Engineer: The target is a bacterial PqqD family protein: MNASTGQLDIKFEKNPSVVTRKVAGETILVPITKSIGNEPCLYTLDDTATFLWERLDGQRTGRDLVNELALSYEVGQEQAVTDVQAFLEQLKSVELVRSL

The starting binder is a nanobody, numbered sequentially along its chain: QVQLVESGGGLVQAGGSLRLSCAASGYLSSDTVMGWFRQAPGKEREGVAAMGPKPFFTLYADSVKGRFTISRDKGKNTVYLQMDSLKPEDTATYYCAAMLLKDVGTGKGQWGQGTQVTVSS

A model of the two together, with the target as the first chain:
């Protein structure tokens, strides 16, 4: 088993401590336990991140996310893998998502 | 070593706008977040906004969301903070910082010397 296959075969879900808000067409994540310095921080997602975030349901794997991103955007499979892996790694590192 | 140089601070009337720049020289890894912190006299330094080189998200302090916009130049290690609808409470020294994503909010990282923003009523 190689390391790249492991992430794509894992299911991911939103961290339950994160509140999702839609404001003026923007998706804003409000983690109850995170701040930048001494202030609560708000994460504003771009379009790609919003697409993936909406599909984090505890049932989809990283591979499912890749396939859906590639179908919905005009990107190749290699780019979709790169984007999904970066998305999951970045959001996991700041505890917005968790692996199952 | 990374060196960070801020510019663009100044004095402005309430309701006005300023744009801060921060240029980084030296090596920044793909995990590096660049962002802005501020410190008013007698107060703790607080985070304002941050983004990475290829971010899926940007971070904003609740107090500035909707008024401040962080951005960057494509292919450069320069980030900007557009500050609109400025209020006297925004008066502070603004610091540029470069840090690992996992260290956001901890104070670990490389810091600039700061640029003063003063908002008069």

Analyst: Every structure and effect on binding here is a computed prediction, presumably a reasonable guess, but not a measurement.

Engineer: The first design changes the binder's phenylalanine 57 to histidine and leucine 101 to proline. Phe57, in the CDR2 loop, touches target Tyr43, Leu45 and Leu91, while Leu101, in CDR3, touches target Gln90 and Val94. True or false: predicted binding weakens.

Analyst: True, by a wide margin, so the starting design remains the current lead. No reliable bound arrangement emerges. Histidine may be too polar for that hydrophobic patch, and proline may distort CDR3, but their effects cannot be separated.

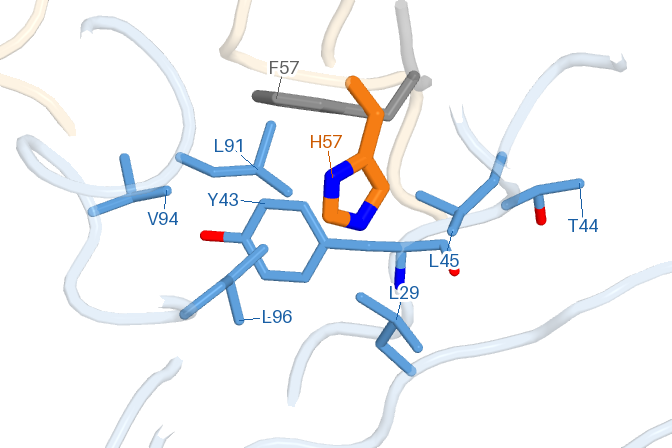
Phenylalanine 57 to histidine, overlaid on the earlier pose near target Tyr43, Leu45 and Leu91, with the old side chain gray, the new one orange and target residues blue. In every panel, a dashed line is a polar contact in that particular model; the description keeps to bonds found in a majority of the models.

Engineer: Binder Leu59, in CDR2, rests against target Tyr43, and binder Leu101 against target Gln90 and Val94. Does changing leucine 59 to glycine and leucine 101 to phenylalanine make the binder stickier?

Analyst: No, it is predicted to be much less sticky, with no convincing placement on the target. Glycine removes a packing side chain and phenylalanine may crowd the target's helix. Either could be responsible.

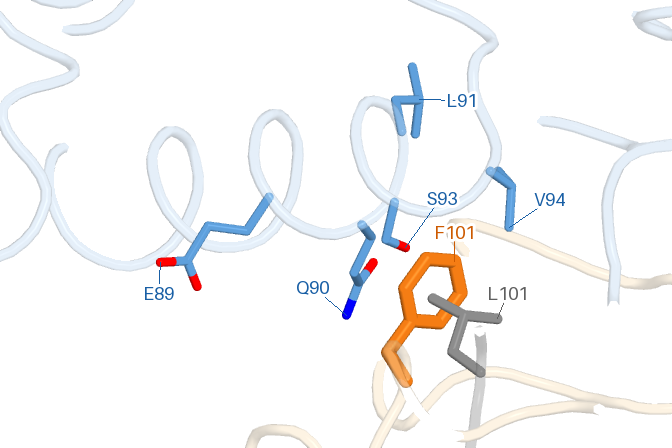
Leucine 101 to phenylalanine, beside target Gln90 and Val94.

Engineer: Gly105, in CDR3, only grazes target Ser35, Ile36 and Gly37. How does glycine 105 to serine fare against the current lead?

Analyst: It fares far better in the predictions and becomes the current lead. Ser105 forms a backbone hydrogen bond with target Gly37. In the binder's framework, Phe37 now meets target Ile36 and Gly37, and Glu46 meets target Glu39, which loses its hydrogen bond to binder Ser63. Serine is less flexible than glycine, so it may hold the loop in a shape suited to backbone pairing.

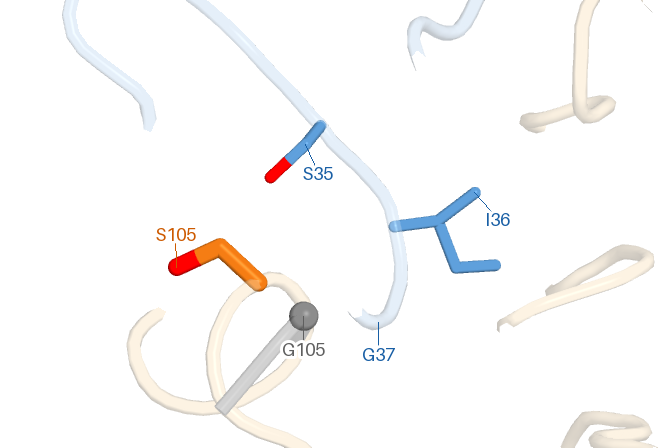
Glycine 105 to serine, with target Ser35, Ile36 and Gly37.

Engineer: Next come serine 29 to aspartate, aspartate 31 to asparagine and threonine 58 to alanine. The first two, in CDR1, have no steady target contact, while Thr58, in CDR2, pairs its backbone with target Thr44. How does affinity compare?

Analyst: The design is predicted to outperform the current lead, and all three replacements carry forward. Ala58 keeps the backbone bond, Asn31 brushes target Glu89, and Asp29 stays uninvolved. Binder Tyr60 and Lys65 gain contact with target Thr44. A smaller residue 58 may let them approach, though no replacement can be credited alone.

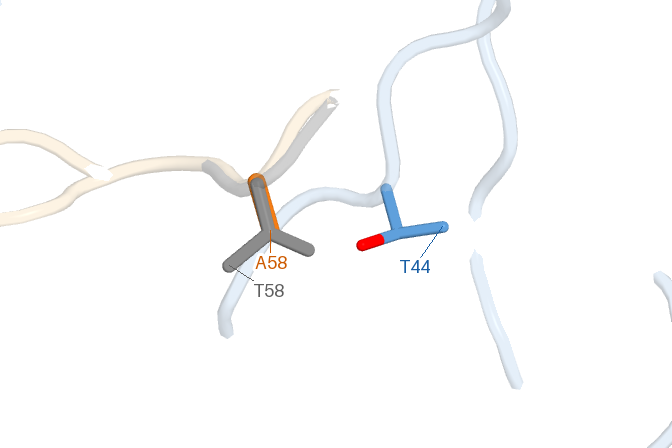
Threonine 58 to alanine, next to target Thr44.

Engineer: Lys102, in CDR3, lightly touches target Ser93. With lysine 102 to arginine, does the binder become less sticky?

Analyst: No, it is expected to be about equally sticky, and the current lead stays. Arginine makes the same marginal contact, so exchanging positive side chains here probably matters little.

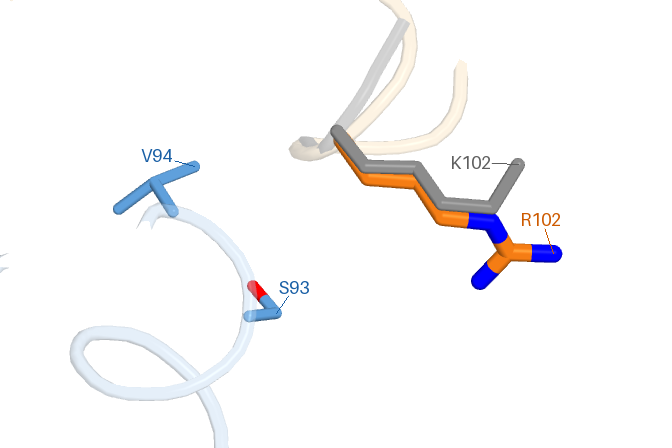
Lysine 102 to arginine, near target Ser93 and Val94.

Engineer: Now take phenylalanine 56 to valine, leucine 59 to arginine and serine 105 to alanine. Phe56, in CDR2, bonds to the backbone of target Asp46 and nestles among target Thr48, Ala49, Asp83, Ala86, Phe87 and Gln90. Binder Leu59 touches target Tyr43, and Ser105 pairs with the backbone of target Gly37 and Asn38. True or false: this design binds less well.

Analyst: True, predicted binding is far poorer, and no trustworthy complex appears. Valine may underfill the pocket that holds the ring, or arginine may bring charge to a hydrophobic contact. The individual costs are unknown.

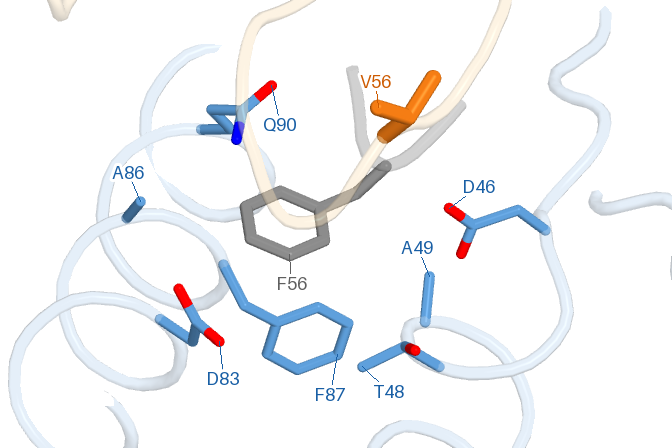
Phenylalanine 56 to valine, among target Asp46, Ala49, Ala86 and Phe87.

Engineer: Binder Phe57 lies against target Tyr43, Leu45, Gln90 and Leu91. Does phenylalanine 57 to aspartate make the binder stickier?

Analyst: No, it is modelled as far less sticky and cannot be placed with confidence. Burying a short, charged side chain in this largely hydrophobic patch likely strips away its water with little in return.

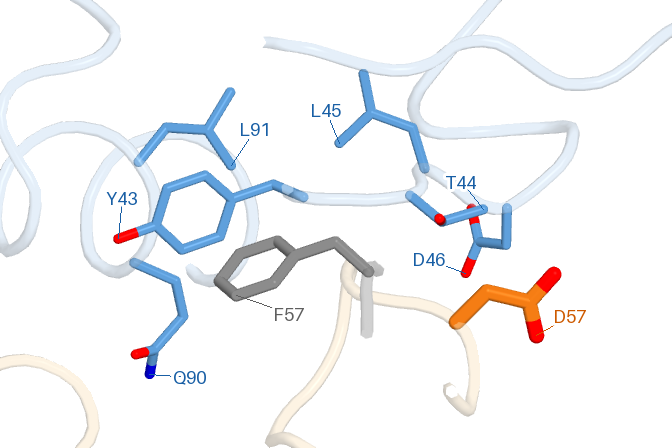
Phenylalanine 57 to aspartate, with target Tyr43, Leu45 and Leu91.

Engineer: Another design combines phenylalanine 56 to glutamine, phenylalanine 57 to tyrosine and leucine 101 to tyrosine. The old residues touch the target around Phe87, Leu91 and Val94, respectively. How does it fare?

Analyst: Far worse, by prediction, with no dependable binding geometry. Each replacement puts a polar group where a purely hydrophobic side chain sits, which may be the problem, but none is isolated.

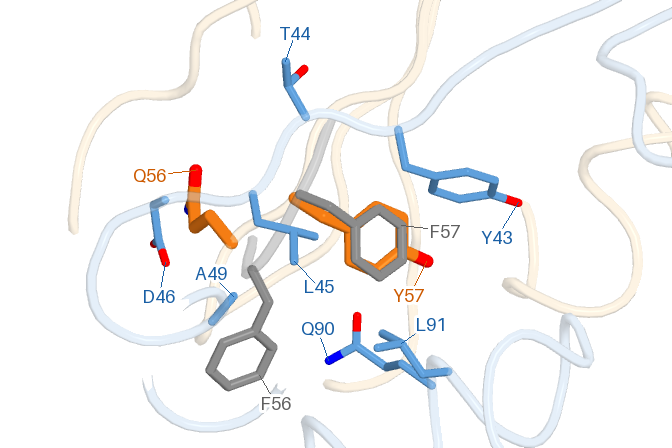
Phenylalanine 56 to glutamine and phenylalanine 57 to tyrosine, near target Tyr43, Asp46 and Leu91.

Engineer: How does phenylalanine 57 to leucine, at the binder's contact with target Tyr43, Leu45, Gln90 and Leu91, compare in affinity?

Analyst: Its predicted affinity closely matches that of the current lead, which keeps Phe57. Leucine still reaches target Tyr43, Leu45 and Leu91. Target Gln90 loses touch with binder positions 56 and 57, and target Thr44 with binder Lys65. This suggests that a well-fitting hydrophobic side chain is enough here, even without a ring.

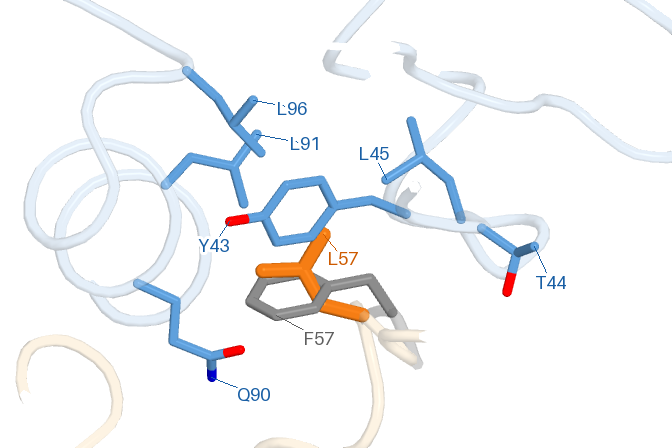
Phenylalanine 57 to leucine, beside target Tyr43, Leu45 and Leu91.

Engineer: Binder Phe56 fills the pocket by target Phe87, Ala58 pairs with target Thr44, and Leu59 touches target Tyr43. With phenylalanine 56 to glutamate, alanine 58 to leucine and leucine 59 to phenylalanine, does the binder become less sticky?

Analyst: Yes, much less in the prediction, which finds no credible docking. Glutamate would put a negative charge near target Asp46 and Asp83, a plausible penalty, though the two bulkier replacements may also hurt.

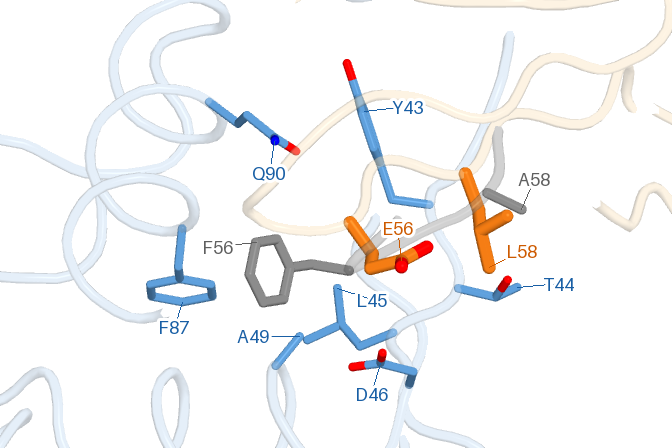
Phenylalanine 56 to glutamate and alanine 58 to leucine, overlaid on the earlier pose near target Thr44, Asp46 and Phe87.

Engineer: Take alanine 58 to leucine alone, where the binder's backbone bonds to target Thr44. True or false: it no longer binds as well as the current lead.

Analyst: True, computed binding falls sharply, and the binder's position becomes uncertain. Threonine and alanine both support the backbone pairing, so the larger leucine probably lacks room beside it.

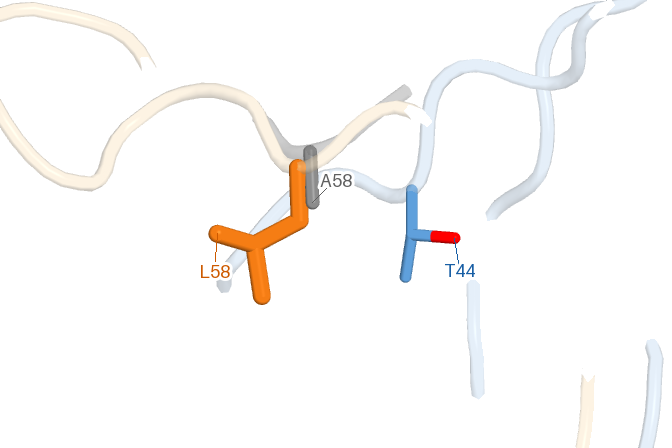
Alanine 58 to leucine, next to target Thr44.

Engineer: Does phenylalanine 57 to proline, replacing the binder's ring against target Tyr43, Leu45, Gln90 and Leu91, make it stickier?

Analyst: No, it is predicted to be far less sticky. Proline still touches target Tyr43, Leu45 and Leu91, and binder Pro55 gains contact with target Thr48, Ala49 and Asp83. However, binder Phe56 loses its backbone bond to target Asp46 and its contact with Thr48, and binder Gly47 loses its bond to target Gly37. Proline's rigid ring likely bends the backbone out of alignment, so hydrophobicity alone seems insufficient.

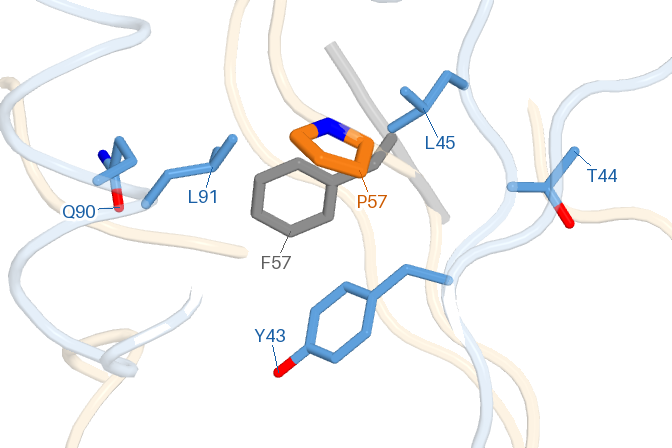
Phenylalanine 57 to proline, with target Tyr43, Leu45 and Leu91.

Engineer: Val104, in CDR3, makes a backbone hydrogen bond with target Gly37. How does valine 104 to alanine fare?

Analyst: It is predicted to fare much worse. Alanine only skims target Ile36 and Gly37, binder Gly47 loses its backbone bonds to both, and binder Tyr60 leaves target Thr44. Valine's branched side chain may brace this stretch of the target so that the backbones can pair.

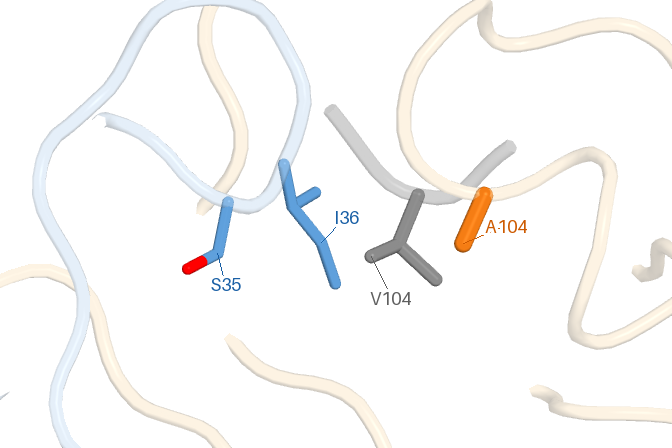
Valine 104 to alanine, near target Ser35 and Ile36.

Engineer: Consider alanine 58 to tyrosine, leucine 101 to phenylalanine and lysine 102 to leucine. Ala58 pairs with target Thr44, Leu101 meets target Gln90 and Val94, and Lys102 grazes target Ser93. How does affinity compare?

Analyst: Predicted affinity falls far short of the current lead's, with no well-defined complex. Tyrosine at 58 is a reasonable suspect, since leucine already seems too large there, but the CDR3 replacements may contribute.

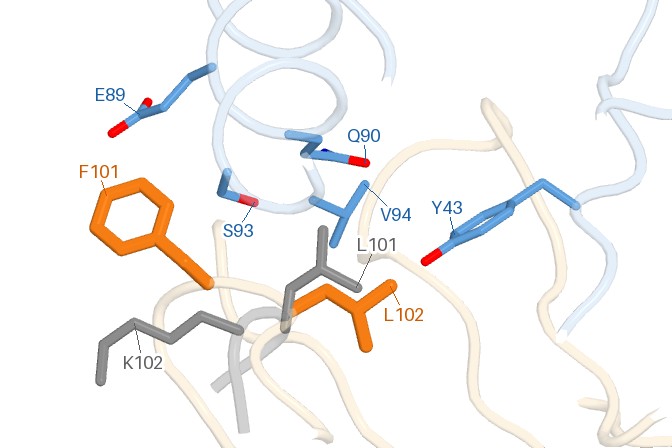
Leucine 101 to phenylalanine and lysine 102 to leucine, beside target Gln90, Ser93 and Val94.

Engineer: Pro55, in CDR2, only brushes target Asp46, as binder Lys102 does target Ser93. With proline 55 to glycine and lysine 102 to arginine, does the binder become less sticky?

Analyst: No, it is predicted to be stickier, and this design becomes the current lead. Gly55 still brushes target Asp46, while Arg102 has no steady contact. Binder Lys54 now touches target Ala86, and Val104 touches target Ile36. In exchange, binder Gly47 loses its bond to Ile36, and Phe57 moves off target Leu45 and Gln90. Arginine alone changes little, so glycine, perhaps by relaxing CDR2, is the likelier contributor.

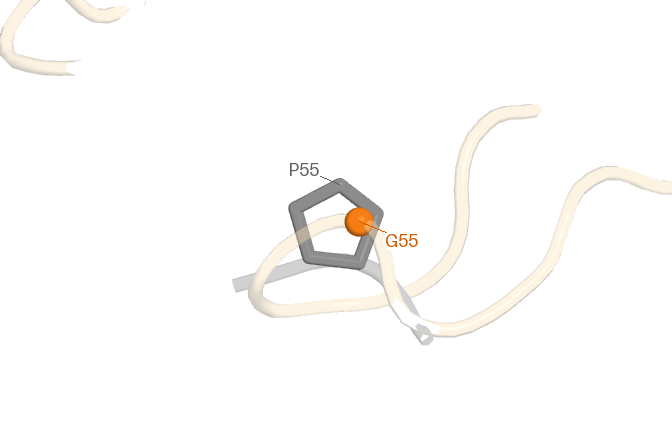
Proline 55 to glycine, with no target residue close enough to be drawn.

Engineer: Pro53, in CDR2, rests against target Gln90. True or false: with proline 53 to valine, the binder no longer binds as well.

Analyst: False, it is expected to bind better and takes over as the current lead. Val53 has no steady target contact, and binder Lys54 leaves target Ala86. However, binder Phe56 gains further hydrogen bonding to target Asp46, and Phe57 regains target Gln90. The benefit looks indirect, possibly because losing proline lets the loop settle.

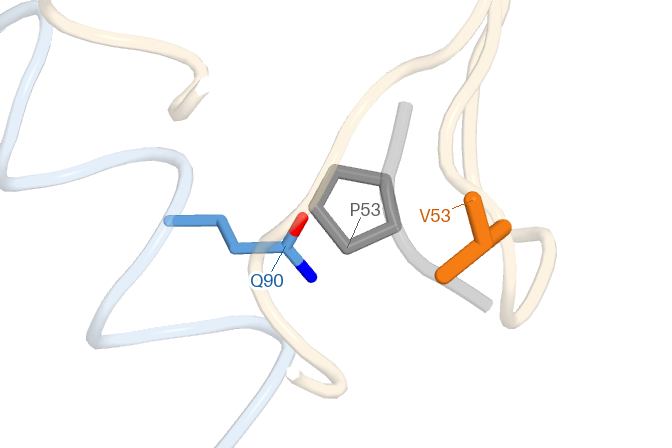
Proline 53 to valine, near target Gln90.

Engineer: Binder Phe56 occupies its pocket by target Phe87, Leu101 touches target Gln90 and Val94, and Val104 holds target Ile36 and Gly37. Do phenylalanine 56 to isoleucine, leucine 101 to proline and valine 104 to aspartate make the binder stickier?

Analyst: No, it is computed to be far less sticky, and no bound orientation is convincing. Each replacement alters a hydrophobic contact, so any or all could explain the drop.

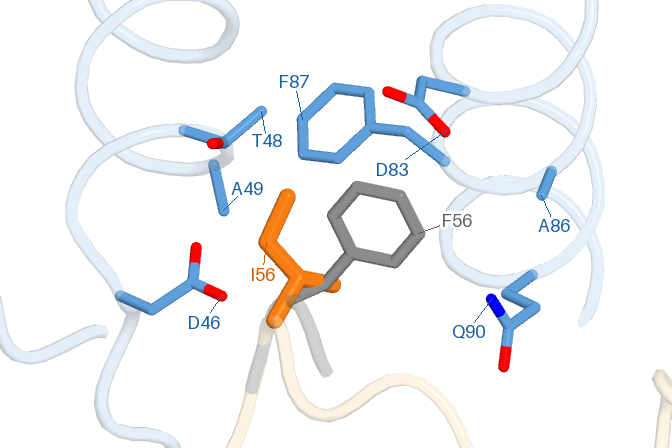
Phenylalanine 56 to isoleucine, overlaid on the earlier pose among target Asp46, Ala49, Ala86 and Phe87.

Engineer: Binder Asn31 now touches target Gln90, Phe56 sits in the same pocket, and Phe57 meets target Tyr43, Gln90 and Leu91. How does a design with asparagine 31 to isoleucine, phenylalanine 56 to isoleucine and phenylalanine 57 to tryptophan fare?

Analyst: Far worse in the predictions. Ile31 has no steady contact. Ile56 keeps the backbone bond to target Asp46 but, within the pocket, reaches only Ala86. Trp57 touches target Tyr43 and hydrogen bonds to Gln90 but loses Leu91, and binder Tyr60 no longer lies against target Leu42. Poorer hydrophobic packing is the likely cause, though no single replacement can be blamed.

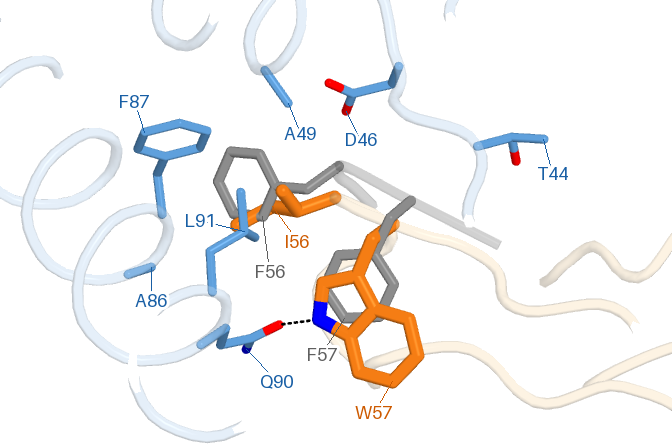
Phenylalanine 56 to isoleucine and phenylalanine 57 to tryptophan, with target Asp46, Ala86, Gln90 and Leu91.

Engineer: Which design is best overall?

Analyst: The one combining serine 29 to aspartate, aspartate 31 to asparagine, proline 53 to valine, proline 55 to glycine, threonine 58 to alanine, lysine 102 to arginine and glycine 105 to serine. It is predicted to bind far better than the starting design, with a confidently modelled interface.

Its sequence is: QVQLVESGGGLVQAGGSLRLSCAASGYLDSNTVMGWFRQAPGKEREGVAAMGVKGFFALYADSVKGRFTISRDKGKNTVYLQMDSLKPEDTATYYCAAMLLRDVSTGKGQWGQGTQVTVSS

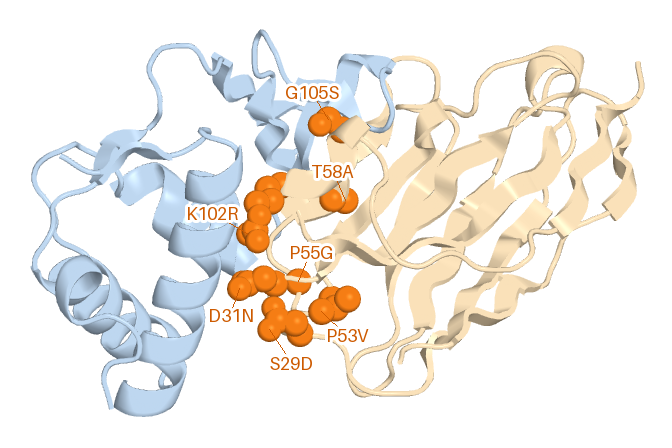
The whole final complex, with the target pale blue, the binder pale orange and the side chains that differ from the start as orange spheres.

Engineer: What does this target want from a binder?

Analyst: The predictions favor backbone pairing supported by well-fitted hydrophobic side chains. Binder positions 56, 58, 60 and 62 pair with target Asp46, Thr44, Leu42 and Pro40, respectively. Along that stretch, the favored residues are phenylalanine at 56 for the pocket between the target's helices, phenylalanine or leucine at 57, and something small at 58. Binder Lys65 adds a salt bridge to target Glu26.

Binder Leu59 covers target Tyr43, and Leu101 covers target Gln90 and Val94. Both look worth keeping, although, as with Phe56, the evidence comes only from combined replacements. Around target Ile36 to Asn38, the predictions favor the binder's branched Val104 and its Ser105, both making backbone bonds. They also favor designs without the prolines at 53 and 55.

They disfavor aspartate or proline at 57, bulk at 58 and trimming 104 to alanine. Even where a residue bonds through its backbone, its side chain appears to decide whether that bond can form.